Fitting a nanobody to a deazaflavin-dependent nitroreductase family protein

A surface that mixes charged side chains, nonpolar groups and exposed backbone poses a chemical problem: a binder has to cover the greasy parts while compensating any polar group it strips of water. The site on this deazaflavin-dependent nitroreductase family protein was such a surface, formed from helices and loops. All structures here came from modelling, and every effect on binding was predicted from them, not measured.

Target sequence: MTSSTRPYVRRPWIARAVGDRLAPRFRPALVRRLSVPGRVTGRWRTTPVAVLDHGGASYLVAAFGVTDWALDLRASGRGRLTRADGRASFEIIATEVPVTERGPVLAAYRTSFGSAPGVAGAFRALPDPADHPTFRITP

Starting nanobody: DVQLVESGGGVVQPGGSLRLSCVASGYTSSIFLMGWYRQAPGKEREKVAHIYREGGTSYADSAKGRFTISRDESKNTVYLQMNSLRPEDTAAYYCRAFDVRLDAQYWGQGTLVTVSS

Co-folded model of the target and the binder:
């Protein structure tokens, strides 16, 4: 039986750049470490991602554009999610959401994670859903 | 301190093709993505296509299947190949660049594309 819960997560890169004094001002987010084989080299790369639970399903969203991890996940269709503490991990299958179907998922993402540093600005700069690769994930 | 210069606009008949070029100069190392936008008379400026430093692309619906964005890193140049042009593609076309934080942006001066018989 697979459990879908909201584990505590930290803001990964902007909060770290400014140090611990900013951590109390940010609310926890559902950040995991996504590992995906590189689409050119095959070498596994790891990046922080937030996991969105919406409508009984789980999603990964590329808030900052069509970036390497999104391209890698699109190419492989598979990845690994690991807790921030490194103690548990599991494999995922990723199915890309068509652009015309992204709207509700992107809206939910902005509601859940829009207060995270840079997210609101990214959606203002990139309003087109085509700039936000979106993946439904299953274990 | 990033400059963008477009070229390649002109007058073409419906069904024709044009290739736009955008040369970037200055401190381009922080540029995360570049793209093409257009503004038809009386309308707001709209996205046509984006190309990311990492190679990803995205297109507005009106451009999909007809336009291709590409890059020549050796020349700091981004291209828009426009095929099957229609009168509604008539607009001023602008090159745009964003830095890695998506909070600083740069525009070219524009190049005019006219599609008419």
């Amino acid at each position: 039986m697979t459990s879908s819960t909201r584990p505590y997560v930290r803001r990964p890169w902007i909060a770290r750049a400014v140090g611990d004094r900013l951590a109390p001002r940010f609310r926890p987010a559902l950040v995991r470490r996504l590992s995906v084989p590189g689409r050119v080299t095959g070498r596994w790369r790891t990046t922080p991602v937030a996991v969105l639970d919406h409508g009984g399903a789980s999603y990964l969203v590329a808030a900052f554009g069509v970036t390497d991890w999104a391209l890698d996940l699109r190419a492989s269709g598979r990845g690994r999610l690991t807790r921030a503490d490194g103690r548990a991990s599991f494999e995922i299958i990723a199915t890309e959401v068509p652009v015309t179907e992204r709207g509700p998922v992107l809206a939910a993402y902005r509601t859940s994670f829009g207060s995270a540093p840079g997210v609101a600005g990214a959606f203002r700069a990139l309003p087109d859903p085509a700039d936000h690769p979106t993946f439904r994930i299953t274990p | 301190d990033v400059q963008l210069v477009e070229s390649g606009g002109g007058v073409v008949q419906p069904g024709g093709s044009l290739r736009l070029s955008c040369v970037a100069s200055g401190y381009t190392s922080s540029i995360f993505l570049m793209g093409w936008y257009r503004q038809a008379p009386g309308k707001e400026r709209e996205k046509v296509a984006h190309i990311y430093r990492e190679g990803g692309t995205s297109y507005a619906d009106s451009a999909k299947g007809r336009f291709t964005i590409s890059r020549d890193e050796s020349k700091n140049t981004v291209y828009l190949q426009m095929n099957s042009l229609r009168p509604e593609d008539t607009a001023a076309y602008y090159c745009r660049a964003f830095d890695v934080r998506l909070d600083a942006q740069y525009w070219g001066q524009g190049t005019l594309v006219t599609v008419s018989s």

Numbering runs sequentially along each chain, not by an antibody scheme. Each nanobody mutant was made from, and compared with, the best design so far, called the incumbent.

The first mutant was Y52->N/G56->S, in CDR2. Y52 had rested against target G65 and V66 and hydrogen-bonded to target D131, while G56 grazed target V66 and L71. Computed binding went down sharply. No reliable pose emerged, and the effects of losing the ring and replacing the glycine could not be separated.

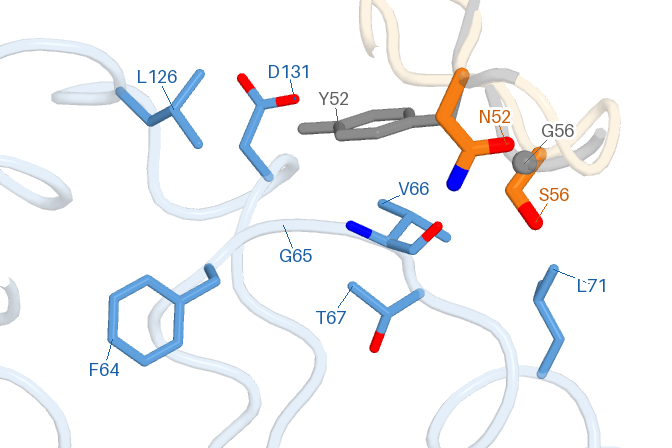
Y52->N/G56->S on the earlier pose near target G65, V66 and D131, with old side chains gray, new ones orange and target residues blue. Only one of the repeated predictions is pictured each time, with dashes for its possible hydrogen bonds; the text counts only contacts that most of the models share.

E54->D/S58->N also altered CDR2. E54 had lain against target T67 and D68, with backbone-mediated hydrogen bonds to target R39 and D68; S58 had touched target A130 and hydrogen-bonded to D131. The predicted effect was strongly negative. The nanobody could not be placed with confidence, perhaps because these polar contacts depended on side-chain length.

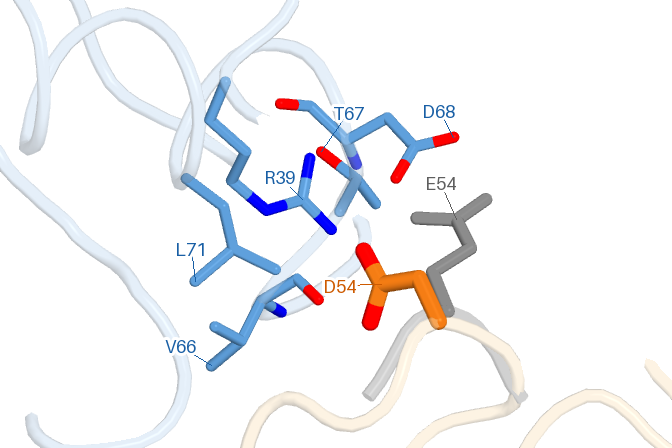
E54->D on the earlier pose, near target R39, T67 and D68.

Y52->L/L102->M replaced the ring on target G65 and V66, along with a CDR3 leucine that touched target A122. This was expected to be a much weaker binder, and it had no dependable pose to inspect.

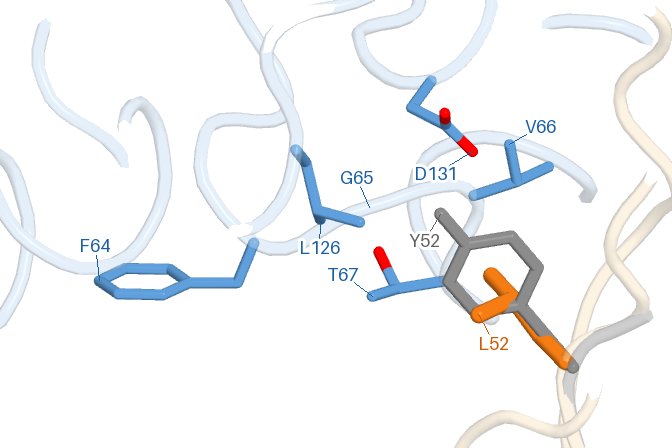
Y52->L on the earlier pose, near target G65, V66 and D131.

L102->M alone changed only the side chain facing target A122. Computed binding went down. Methionine found no lasting partner, and the nanobody shifted, separating its E54 from target T67. The double mutant had fared worse, suggesting that leucine at position 52 carried a cost of its own.

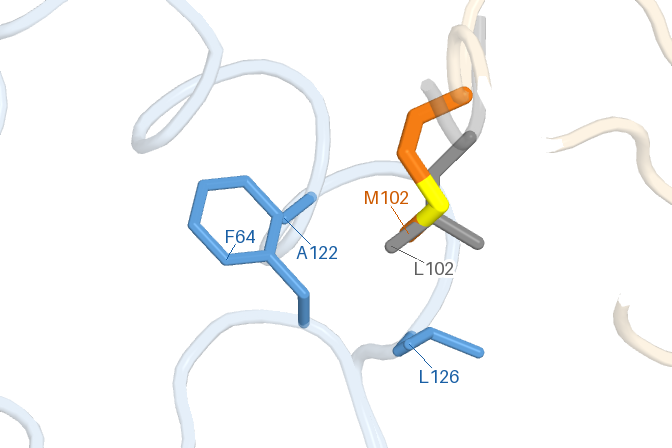
L102->M near target F64, A122 and L126, with the old binder laid onto the new pose.

G56->W put a bulky ring where glycine had skimmed target V66 and L71. It was predicted to be highly deleterious. No convincing complex formed; tryptophan may have crowded the interface or restricted the CDR2 backbone.

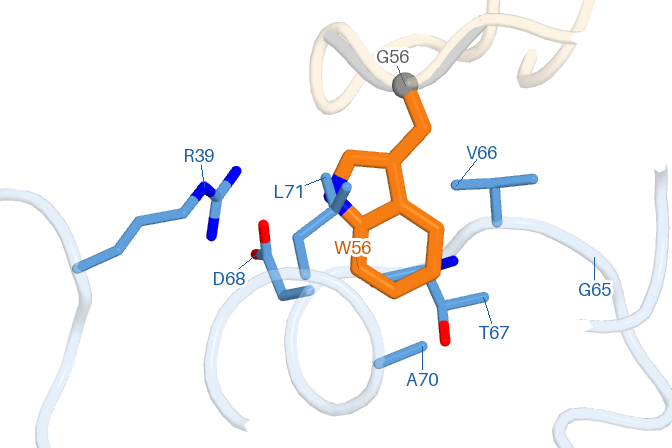
G56->W on the earlier pose, near target V66, D68 and L71.

Y52->D/S58->Y exchanged two hydrogen-bond partners of target D131. The pair was expected to reduce affinity greatly. The pose was uncertain, but a new carboxylate near an acidic residue and a large ring in a serine's place were both plausible liabilities.

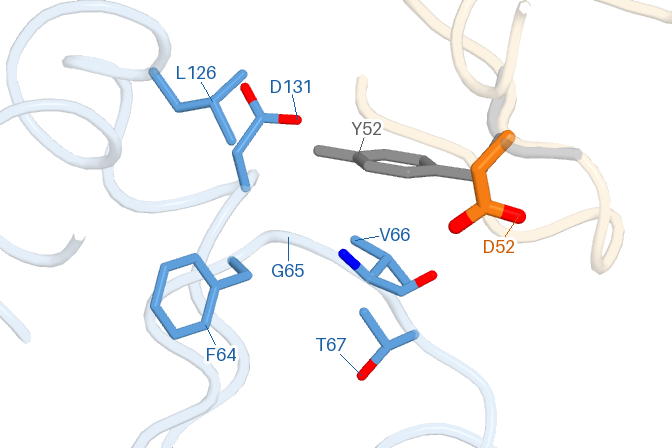
Y52->D on the earlier pose, near target V66, L126 and D131.

E54->W removed a glutamate that hydrogen-bonded to the backbone of target D68 yet sat near its negative charge. Computed binding fell steeply, leaving no trustworthy pose. Any relief from repulsion was apparently outweighed by the added bulk or the lost bond.

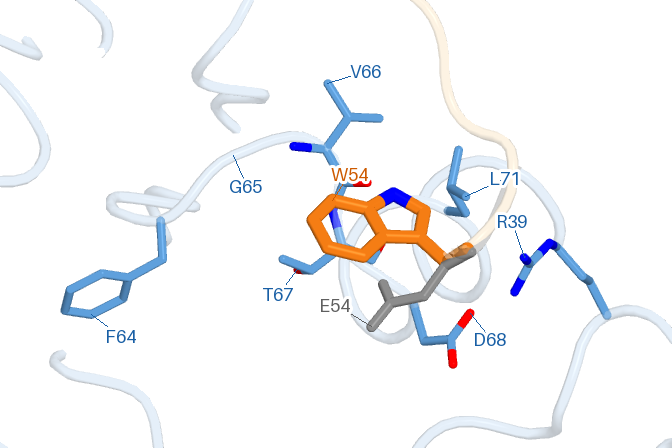
E54->W on the earlier pose, near target R39, T67 and D68.

F32->L/F98->Y changed two lightly engaged rings: F32 in CDR1 had brushed target F64 and T67, and F98 in CDR3 had brushed target A125. The predicted effect was positive, and this mutant became the incumbent. Y98 settled against target A125 and hydrogen-bonded to the backbone of target G121, while L32 made only glancing contact with target F64.

The pose also moved. Nanobody R96 gained a hydrogen bond to the backbone of target A125, V100 met target F64, and D103 formed a salt bridge with target R124, while contacts with target R39, A122 and A130 lapsed. The new hydroxyl may have anchored CDR3, though neither substitution was tested alone.

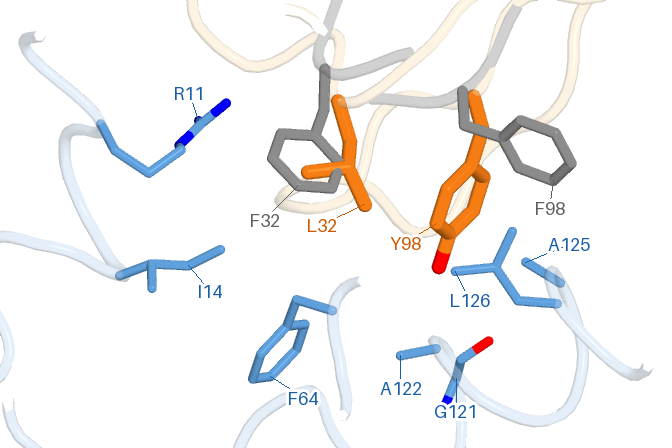
F32->L/F98->Y near target F64, G121 and A125, with the old binder laid onto the new pose.

L33->F enlarged a CDR1 residue that leaned on target L126. Computed binding went up, and the substitution was kept. Phenylalanine covered both target A125 and L126, and an adjusted pose brought nanobody Y52 against that leucine too. The broader ring probably filled this nonpolar patch more completely.

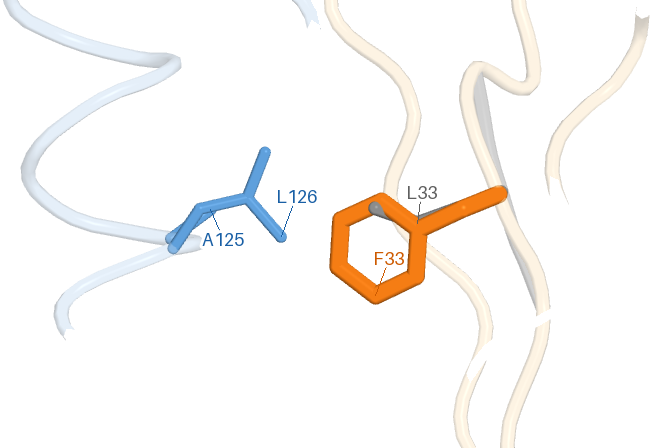
L33->F beside target A125 and L126.

In T57->V/D103->G, the CDR2 threonine had scarcely reached target V66, whereas the CDR3 aspartate had paired with target R124. A far weaker binder was predicted. V57 stayed marginal, glycine lost the salt bridge, and nanobody F33 slipped off target A125. The missing charge pair was the likelier cause, although it was not isolated.

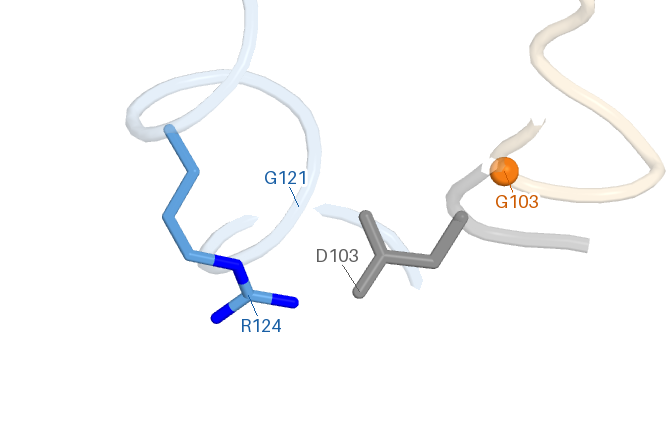
D103->G near target G121 and R124.

S30->P/Y52->R altered a CDR1 serine with no regular partner and the tyrosine contacting target G65, V66, L126 and D131. The combination was predicted to be severely deleterious, and no clear pose resulted. Arginine might have paired with target D131 in principle, but it may have been a poor substitute for a flat ring, or proline may have distorted CDR1.

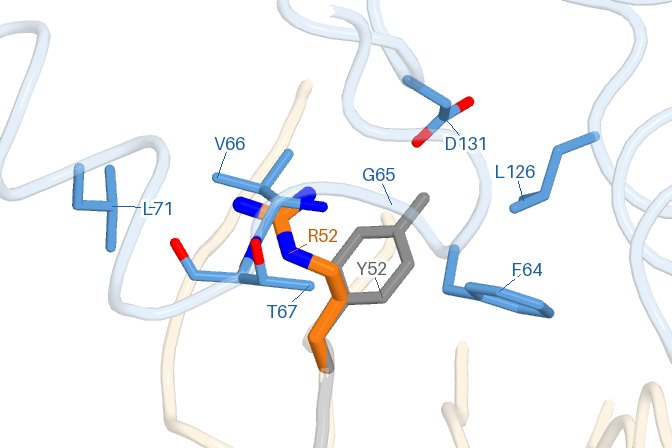
Y52->R on the earlier pose, near target V66, L126 and D131.

M34->V shortened a CDR1 residue that had no consistent contact with the target. Computed binding was essentially unchanged, so the incumbent stayed. Although the pose shifted, valine was equally unengaged, which probably explained the indifference.

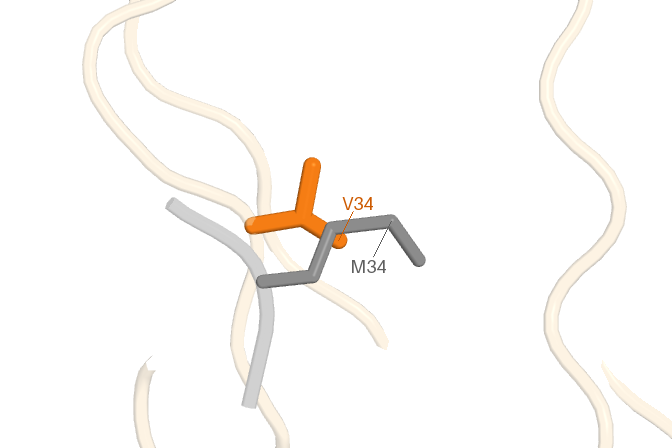
M34->V, with no target residue close enough to be drawn.

V100->I added one carbon to the CDR3 side chain resting on target F64. It was predicted to be neutral and was not kept. Isoleucine reached target G118 and A122 as well as F64; the contacts did not explain why this brought no gain.

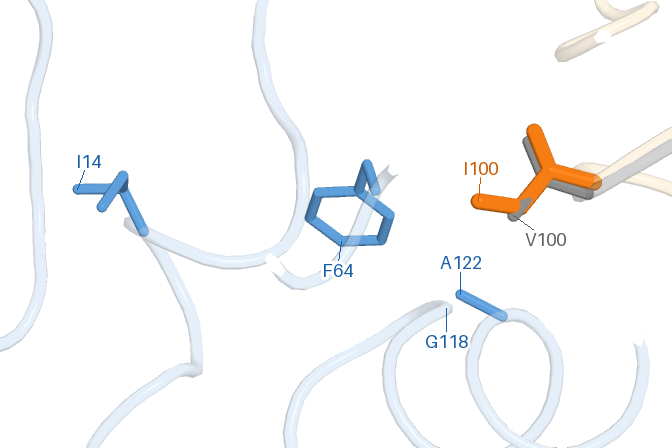
V100->I near target F64, G118 and A122.

Y52->F/Q105->D removed the hydroxyl bonded to target D131 and changed a CDR3 glutamine that lacked a stable partner. The pair was expected to enhance affinity, and both substitutions were carried forward. In a shifted pose, F52 still lay against target G65, V66 and L126 and now pressed on D131, while D105 remained unengaged. The hydrogen bond thus seemed dispensable, perhaps because nanobody K47, H50 and S58 also served that carboxylate, but the gain could have come from either substitution.

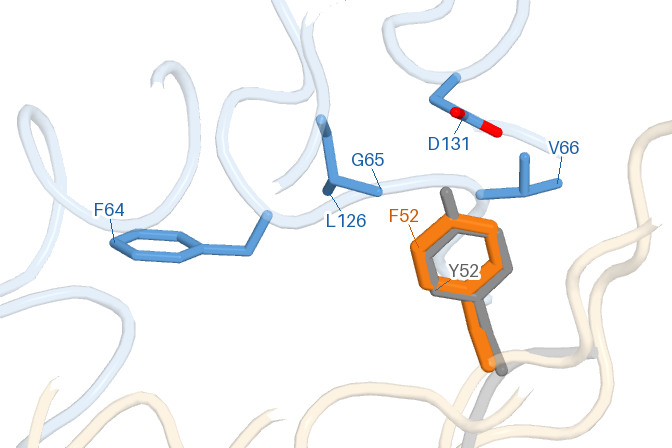
Y52->F among target G65, V66, L126 and D131.

F52->S put a small polar group in place of the ring spanning target G65, V66, L126 and D131. Computed binding dropped a long way. The nanobody moved so that S52 touched target P139 instead, and Y98 no longer nestled against target G121. The ring had probably helped to position the whole binder.

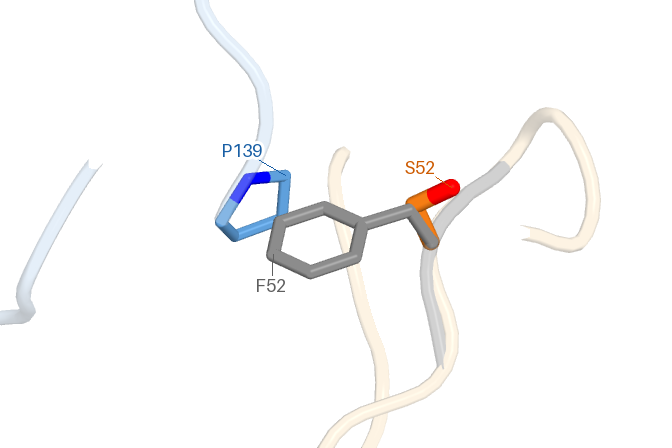
F52->S near target P139, with the old binder laid onto the new pose.

S30->N/Y98->L changed the unengaged CDR1 serine and the tyrosine that held target G121 and A125. The predicted effect was large and negative. N30 found no steady partner, and L98, lacking the hydrogen bond, only grazed target A125. Nanobody L32 and V100 lost their packing against target F64, as did F33 against target A125, and new contacts by nanobody S58 and L102 did not compensate. Loss of the tyrosine was the more plausible cause, though it was not tested separately.

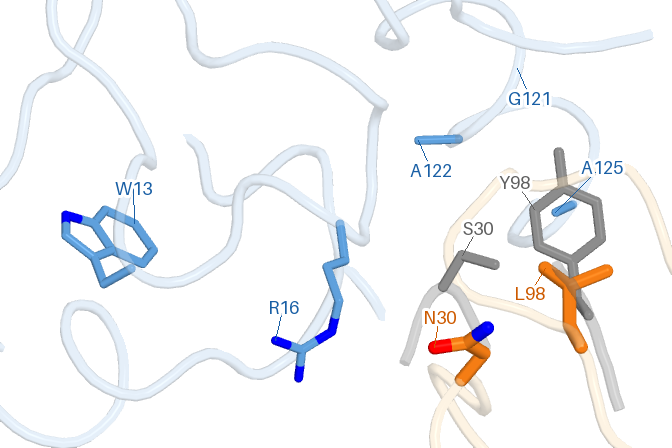
S30->N/Y98->L with target W13, R16, G121 and A125.

F52->N offered an amide where the ring had met target G65, V66, L126 and D131. It was expected to reduce affinity drastically. No credible pose was found, again suggesting that a small polar side chain could not replace the aromatic surface.

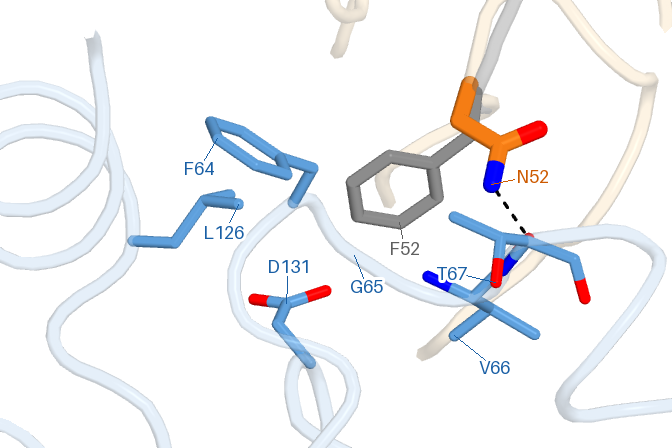
F52->N near target G65, V66, L126 and D131.

The best design overall carried F32->L/L33->F/Y52->F/F98->Y/Q105->D. Its interface was modelled with confidence, and it was expected to be a much stronger binder than the starting nanobody.

Final nanobody: DVQLVESGGGVVQPGGSLRLSCVASGYTSSILFMGWYRQAPGKEREKVAHIFREGGTSYADSAKGRFTISRDESKNTVYLQMNSLRPEDTAAYYCRAYDVRLDADYWGQGTLVTVSS

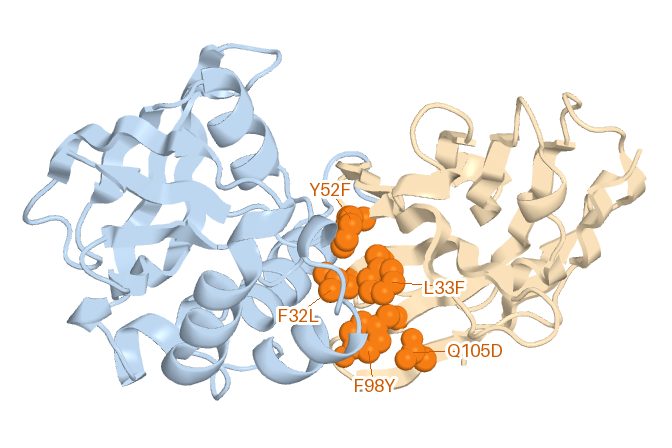
The whole final complex, with the target pale blue, the binder pale orange and side chains that differ from the start as orange spheres.

The predictions favored a binder built around aromatic rings: one at position 52 across target G65, V66 and L126, phenylalanine at 33 over target A125 and L126, and tyrosine at 98 reaching the backbone of target G121. Aliphatic side chains at 32 and 100 covered target F64, with valine and isoleucine about equally suitable at 100. The favored polar contacts were those of nanobody K47 with target D128 and D131, H50 and S58 with target D131, E54 and R96 with target backbone, and D103 with target R124, although most were never tested individually.

The predictions disfavored every nonaromatic residue tried at position 52, tryptophan at 54 or 56, and methionine at 102. On the weaker evidence of paired substitutions, they also argued against giving up nanobody S58, Y98 or D103.